Side-chain replacements in a minibinder against a DUF952 domain protein

The target was a DUF952 domain-containing protein from Pirellulaceae, or possibly one domain of it: MSGVIYKILPRSVWELAKQDGIFSGHGIDLDDGFIHLSDVSQVGETLERYFMGHDDLLLLEVLTQPLGASLRWEASRNGEKFPHVYGDIPIEAIVTVHQLPLDDQGHHRLPGGLNRVDKGHGN

The starting design was a 90-residue minibinder: SLEERIVRLVALAWNVREAFRAGDVERTTRLMADFLRENPEFIEEYVEIVREELRRRGRPLSPAEFFEALVKSFGELIRREVIRIAEALR

This is the structural model for those sequences.
């Protein structure tokens, strides 16, 4: 379980990554010089803070092992550590693509498997 | 270990893509062919993926476009195996 991290993307961005064979970042990733990802406990809050009301989003599961040293866990200004990837992510490491359907109030429904694990208070 | 196999498979797909992007047709072909020679159980699946990719494109391809389809299909073959290993590790 700790071998997986998550990326939230518009469907159109994922379709381009599949054509390219790699995901090189989107939005603020390009400005910051690394790809922002989430662990399982961070996905819900990330959706609420930054993606409320956005439709046609996907949740990508990314294996950590093939990322090697490009994966760094770095503290934000609030001290919580987030996974960052310095480099491209090959699509062969992206092993599950979930839809994130939007309800009438603008909240996203997480896949059932992610809701089985208690949200950690770590970080 | 299965985790080590994932790392090697993803690295192989990466190296094939980098060789293809560099225009190194010999290295690209050798990397794919060596894998299939050493893992012949994947040949049928690879041929199937190639056929699906050609059907998706729906028109006669130039030799260069055909080679690109072979490279893309090889990446998909690798991805399918990585997914299977990841499911087995769950």

The binder's first and fourth helices lay against a target surface that included Gly21, Ile22, Leu63, Gln65, Pro66 and the stretch from Pro90 to Val95. All structures and outcomes described here were predicted by models, and none was checked by experiment.

1. The first design changed binder arginine 51 to glutamate and arginine 79 to histidine. Arg51 had no lasting target contact; Arg79 hydrogen-bonded to the backbone of target Ile91 and Ile94 and touched Glu92. The pair came out ahead in the prediction and was carried forward. His79 kept those contacts and added packing against Ile91, while Glu51 made none. The compact ring may fit this backbone better, although neither replacement was tried alone.

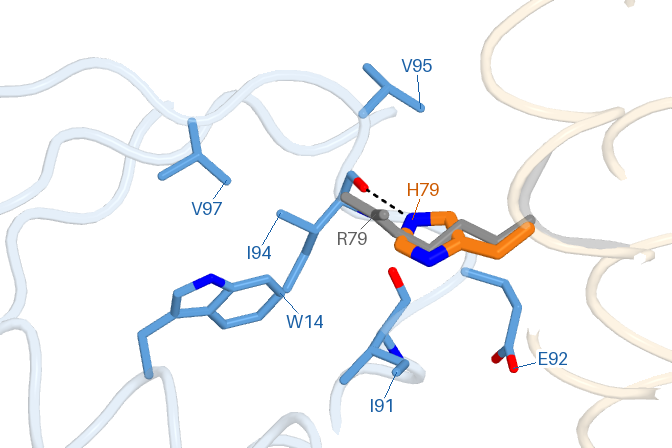
Arginine 79 to histidine near target Ile91, Glu92 and Ile94, with the old side chain gray, the new one orange and target residues blue. Dashes in these pictures mark polar contacts in a single prediction; the text goes by what most predictions agree on, which may be fewer bonds.

2. Glutamate 48 to arginine reversed a charge on the binder's third helix, out of contact with the target. Predicted binding was essentially unchanged, and Glu48 stayed. The arginine found no partner either.

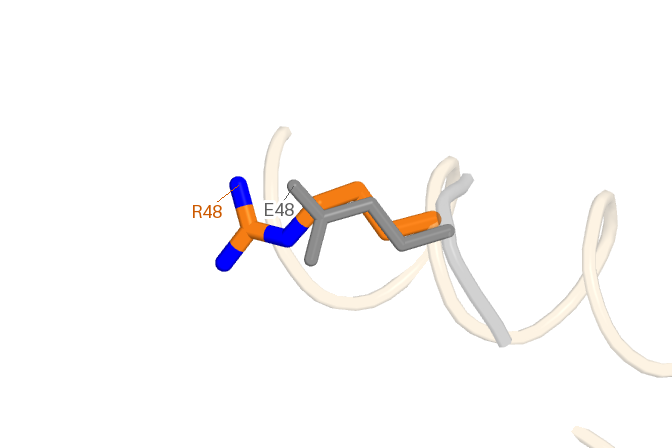
Glutamate 48 to arginine, with no target residue near enough to draw.

3. Isoleucine 6 to leucine was paired with isoleucine 83 to valine. Ile6 rested on target Leu63 and Pro66, and Ile83 on Val95. The design ranked far lower and was dropped. Val83 still reached Val95, but Leu6 lost Pro66, and binder Ala86 lost Leu63. This hydrophobic patch seemed sensitive to side-chain shape.

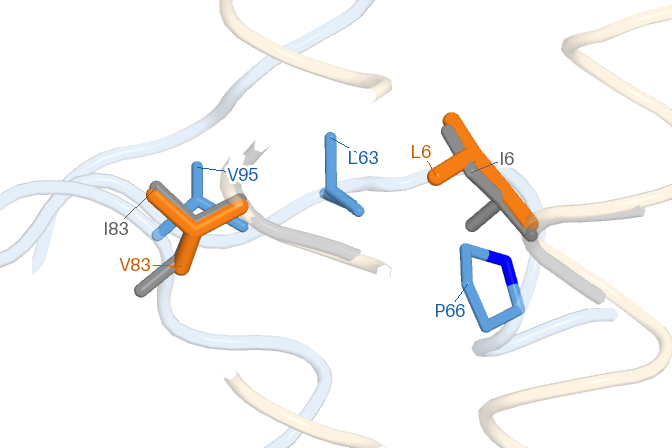
Isoleucine 6 to leucine and isoleucine 83 to valine, with target Leu63, Pro66 and Val95.

4. Alanine 13 to lysine altered a residue lying against target Glu92. Predicted binding was sharply reduced, and the alanine was retained. No reliable bound arrangement emerged. Despite its complementary charge, lysine was probably too long for the space.

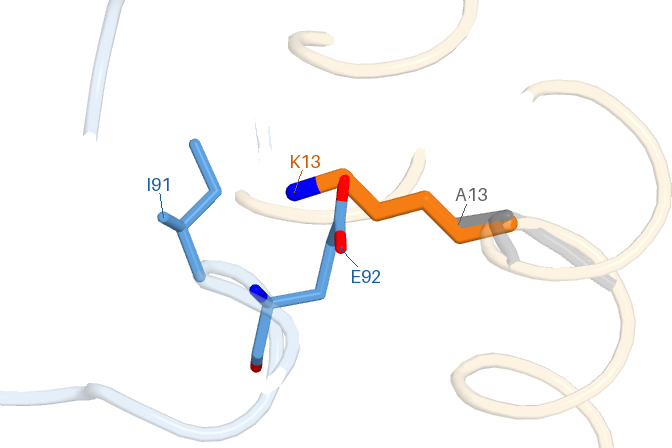
Alanine 13 to lysine, overlaid on the earlier pose beside target Ile91 and Glu92.

5. Arginine 90 to glutamine changed the binder's last residue, which had no persistent target contact in this model. It came out behind in the prediction and was not kept. Glutamine made no contact either, so the contacts left the decline unexplained.

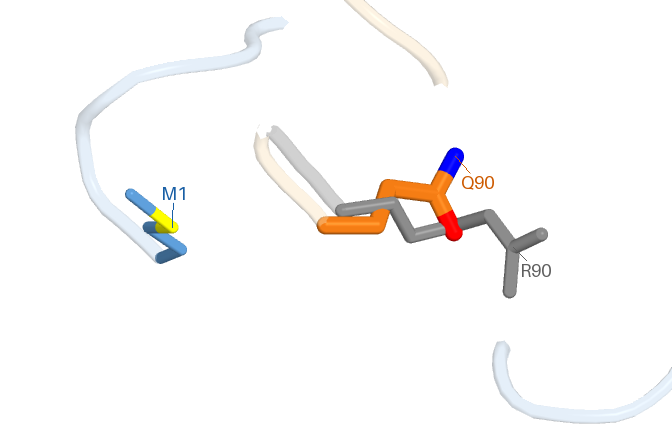
Arginine 90 to glutamine, with target Met1.

6. Valine 82 to phenylalanine enlarged a side chain that only grazed target Leu63, Glu92 and Val95. The replacement was predicted to diminish binding greatly and was discarded. The complex could not be modelled with confidence, suggesting that the gap was too narrow for an aromatic ring.

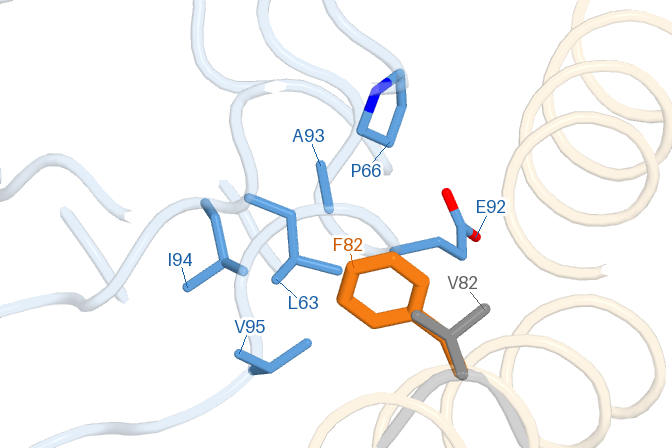
Valine 82 to phenylalanine, overlaid on the earlier pose near target Leu63, Glu92 and Val95.

7. Valine 10 to isoleucine accompanied isoleucine 83 to leucine. Val10 nestled among target Pro66, Pro90 and Glu92, while Ile83 met Val95. This design fell far behind in the prediction and was set aside. Its placement on the target was uncertain; either the extra carbon at 10 or the shifted branch at 83 could have disturbed a close fit.

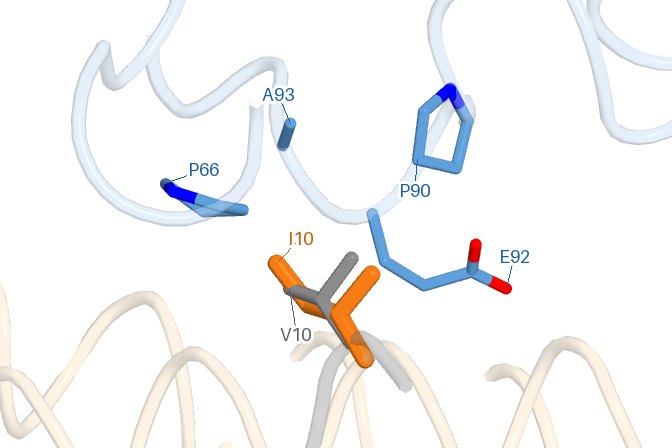
Valine 10 to isoleucine, with target Pro66, Pro90, Glu92 and Ala93.

8. Glutamate 3 to serine was combined with alanine 13 to lysine. Glu3 brushed target Ser2 and Gln65, and Ala13 lay against Glu92. The combination ranked much lower and was dropped. Again no dependable complex appeared. Lys13 alone had done the same, so little could be learned about the serine.

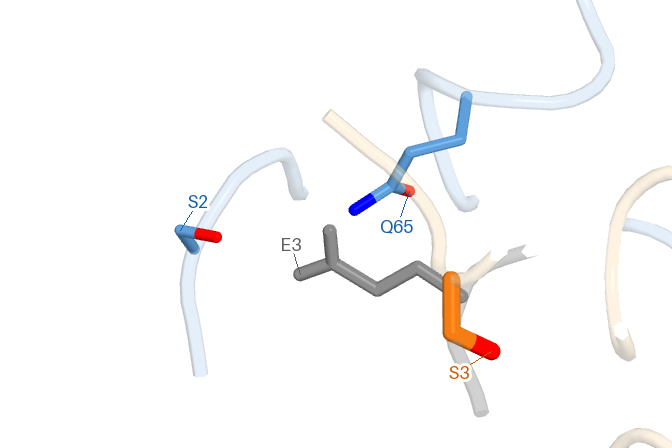
Glutamate 3 to serine, overlaid on the earlier pose beside target Ser2 and Gln65.

9. The next design changed arginine 21 to lysine and alanine 86 to methionine. Arg21 hydrogen-bonded to the backbone of target Asp20; Ala86 touched Leu63 and Val95. Predicted binding was greatly reduced, and neither was kept. Lys21 lost the hydrogen bond, and although Met86 retained both partners, binder Ile6 came away from target Pro66. The missing bond, crowding by methionine, or both may have been responsible.

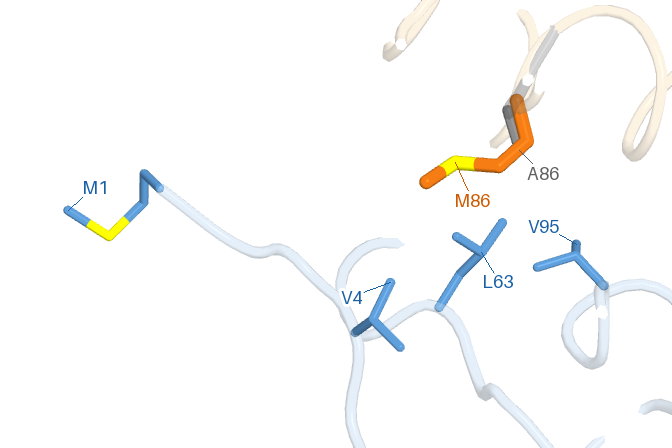
Alanine 86 to methionine, with target Leu63 and Val95.

10. Arginine 17 to tyrosine removed a side chain that formed a salt bridge with target Glu92, touched Gly21 and hydrogen-bonded to its backbone. The design ranked far lower, so Arg17 remained. No convincing binding position was found, plausibly because a neutral ring could not replace both the charge and the hydrogen bonding.

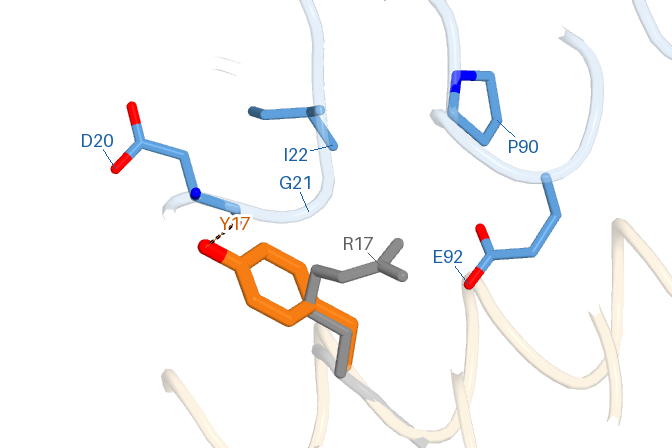
Arginine 17 to tyrosine, with target Gly21, Ile22 and Glu92.

11. Valine 25 to alanine and lysine 72 to phenylalanine involved two residues without stable target contacts. Together they were predicted to boost binding, giving a new best design so far. Ala25 stayed clear of the target, and Phe72 lightly touched target Lys18. Removing a positive charge near that lysine may have helped, but the two effects were not separated.

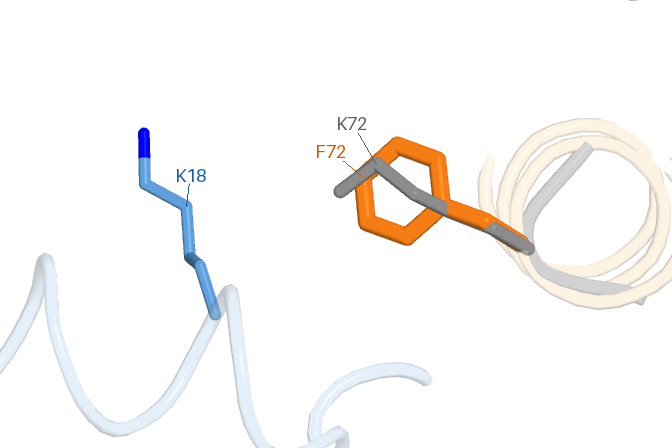
Lysine 72 to phenylalanine, with target Lys18.

12. Tryptophan 14 to threonine shrank a residue that lay across target Ile22, Asp88 and Pro90. Predicted binding was improved, and the replacement was carried forward. Thr14 only skimmed Pro90, but binder Arg17 regained a contact with target Ile22 that had been lost in the first design. The bulky ring may have hindered its neighbor.

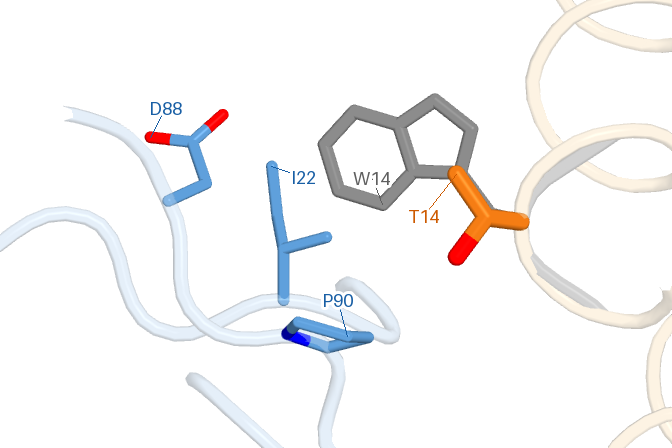
Tryptophan 14 to threonine, with target Ile22, Asp88 and Pro90.

13. Phenylalanine 72 to arginine was joined with arginine 90 to glutamine. Phe72 grazed target Lys18 and Gln19, while Arg90, in the best design so far, now formed a salt bridge with Glu61 and a hydrogen bond with Thr96. The pair ranked lower and was dropped. Arg72 gained a hydrogen bond to the Gln19 backbone, but Gln90 lost both interactions, which may have outweighed it.

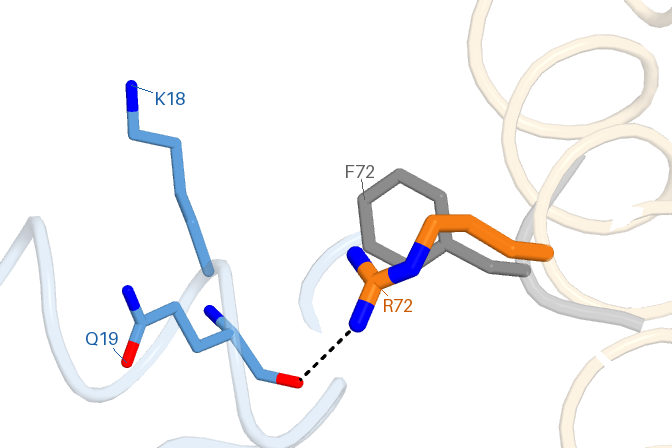
Phenylalanine 72 to arginine, with target Lys18 and Gln19.

14. Valine 10 to serine was tried with arginine 90 to glutamine, altering the contacts with target Pro66, Pro90 and Glu92 and the bonds to Glu61 and Thr96. The design came out far behind in the prediction and was discarded. It could not be placed reliably. Since Gln90 had cost less in other designs, losing hydrophobic packing at position 10 probably contributed.

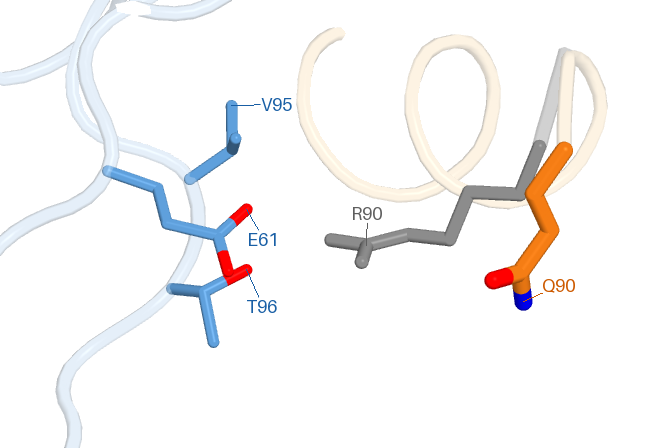
Arginine 90 to glutamine, overlaid on the earlier pose beside target Glu61, Val95 and Thr96.

15. Arginine 90 to methionine changed only the partner of target Glu61 and Thr96. Predicted binding was reduced, and the arginine stayed. Methionine held neither contact, suggesting that length without charge was insufficient.

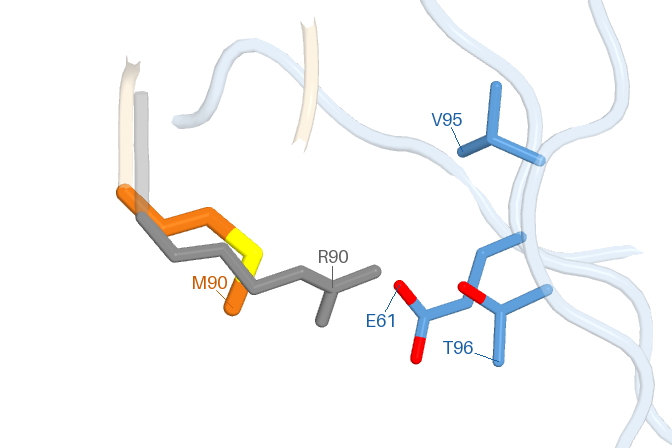
Arginine 90 to methionine, with target Glu61, Val95 and Thr96.

16. Valine 7 to tryptophan was combined with arginine 17 to tyrosine. Val7 rested on target Gln65, and Arg17 engaged Gly21, Ile22 and Glu92. The design ranked much lower and was not kept. Trp7 merely brushed Gln65 and Pro66. Tyr17 touched Gly21 and hydrogen-bonded to Glu92, but lacked the salt bridge, backbone bond and Ile22 contact. Given the earlier tyrosine result, those losses may have sufficed.

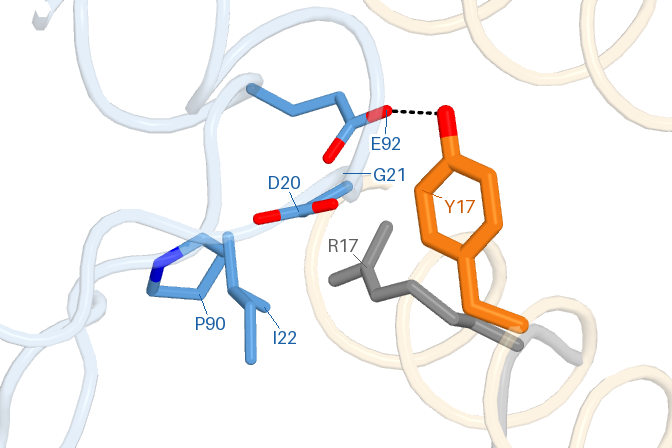
Arginine 17 to tyrosine, with target Gly21, Ile22 and Glu92.

17. Alanine 13 to asparagine returned to the position against target Glu92. It was predicted to diminish binding and was dropped. Asn13 kept the packing and even added a hydrogen bond to Glu92. As with lysine, the cost of extra bulk apparently exceeded any polar benefit.

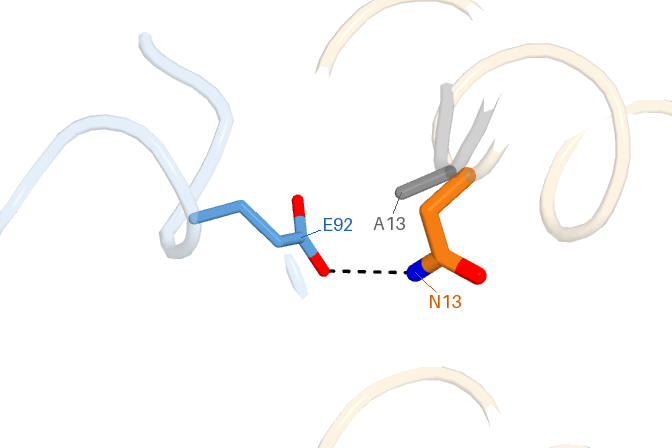
Alanine 13 to asparagine, with target Glu92.

18. Isoleucine 6 to tryptophan enlarged the residue on target Leu63 and Pro66. Predicted binding was strongly reduced, and Ile6 was retained. Trp6 kept only Leu63; binder Val7 picked up Pro66, but Ala86 lost Leu63. The Leu6 design had lost the same two contacts, suggesting that isoleucine's particular shape suited this patch.

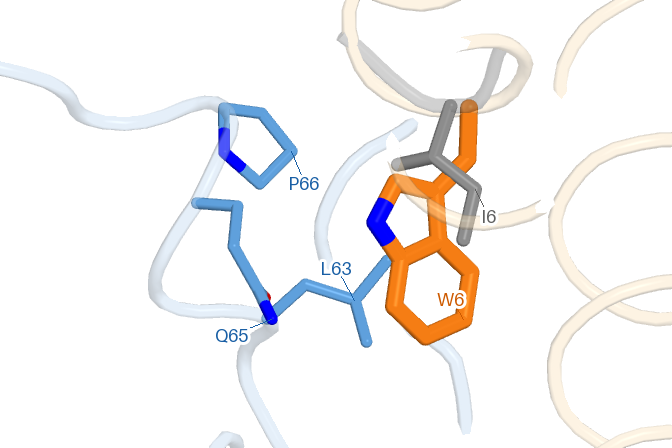
Isoleucine 6 to tryptophan, with target Leu63, Gln65 and Pro66.

The best design overall was the twelfth, which carried Thr14, Ala25, Glu51, Phe72 and His79. It ranked far higher than the start, and its interface was predicted with confidence.

Its sequence was: SLEERIVRLVALATNVREAFRAGDAERTTRLMADFLRENPEFIEEYVEIVEEELRRRGRPLSPAEFFEALVFSFGELIHREVIRIAEALR

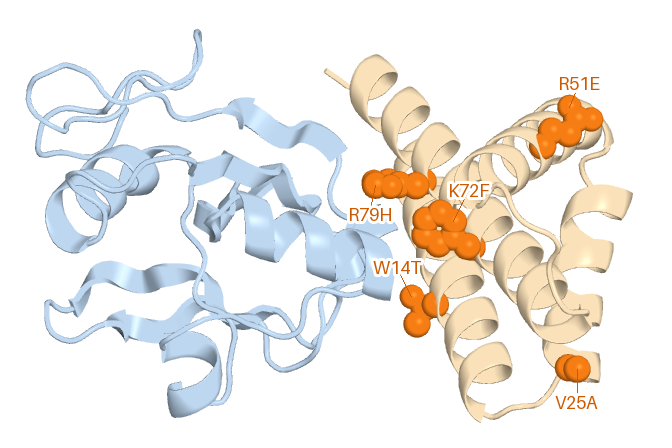
The final complex, with the target pale blue, the binder pale orange and side chains differing from the start as orange spheres.

The predictions favored a closely fitted core of small or medium nonpolar binder residues: Ile6 on target Leu63 and Pro66, Val7 on Gln65, Val10 among Pro66, Pro90 and Glu92, Ala13 against Glu92, and Ile83 and Ala86 around Val95. Beside this core they favored arginines, with binder Arg17 engaging target Glu92 and the Gly21 backbone, and Arg90 reaching Glu61 and Thr96. Binder Arg21 and His79 added bonds to the target backbone, although each was varied only alongside another replacement. At position 14, threonine was preferred to tryptophan. The changes to avoid, by these predictions, were added bulk at binder positions 6, 13 and 82 and loss of the positive charge at 17 or 90. Even conservative replacements in the core, tried in pairs, were poorly tolerated.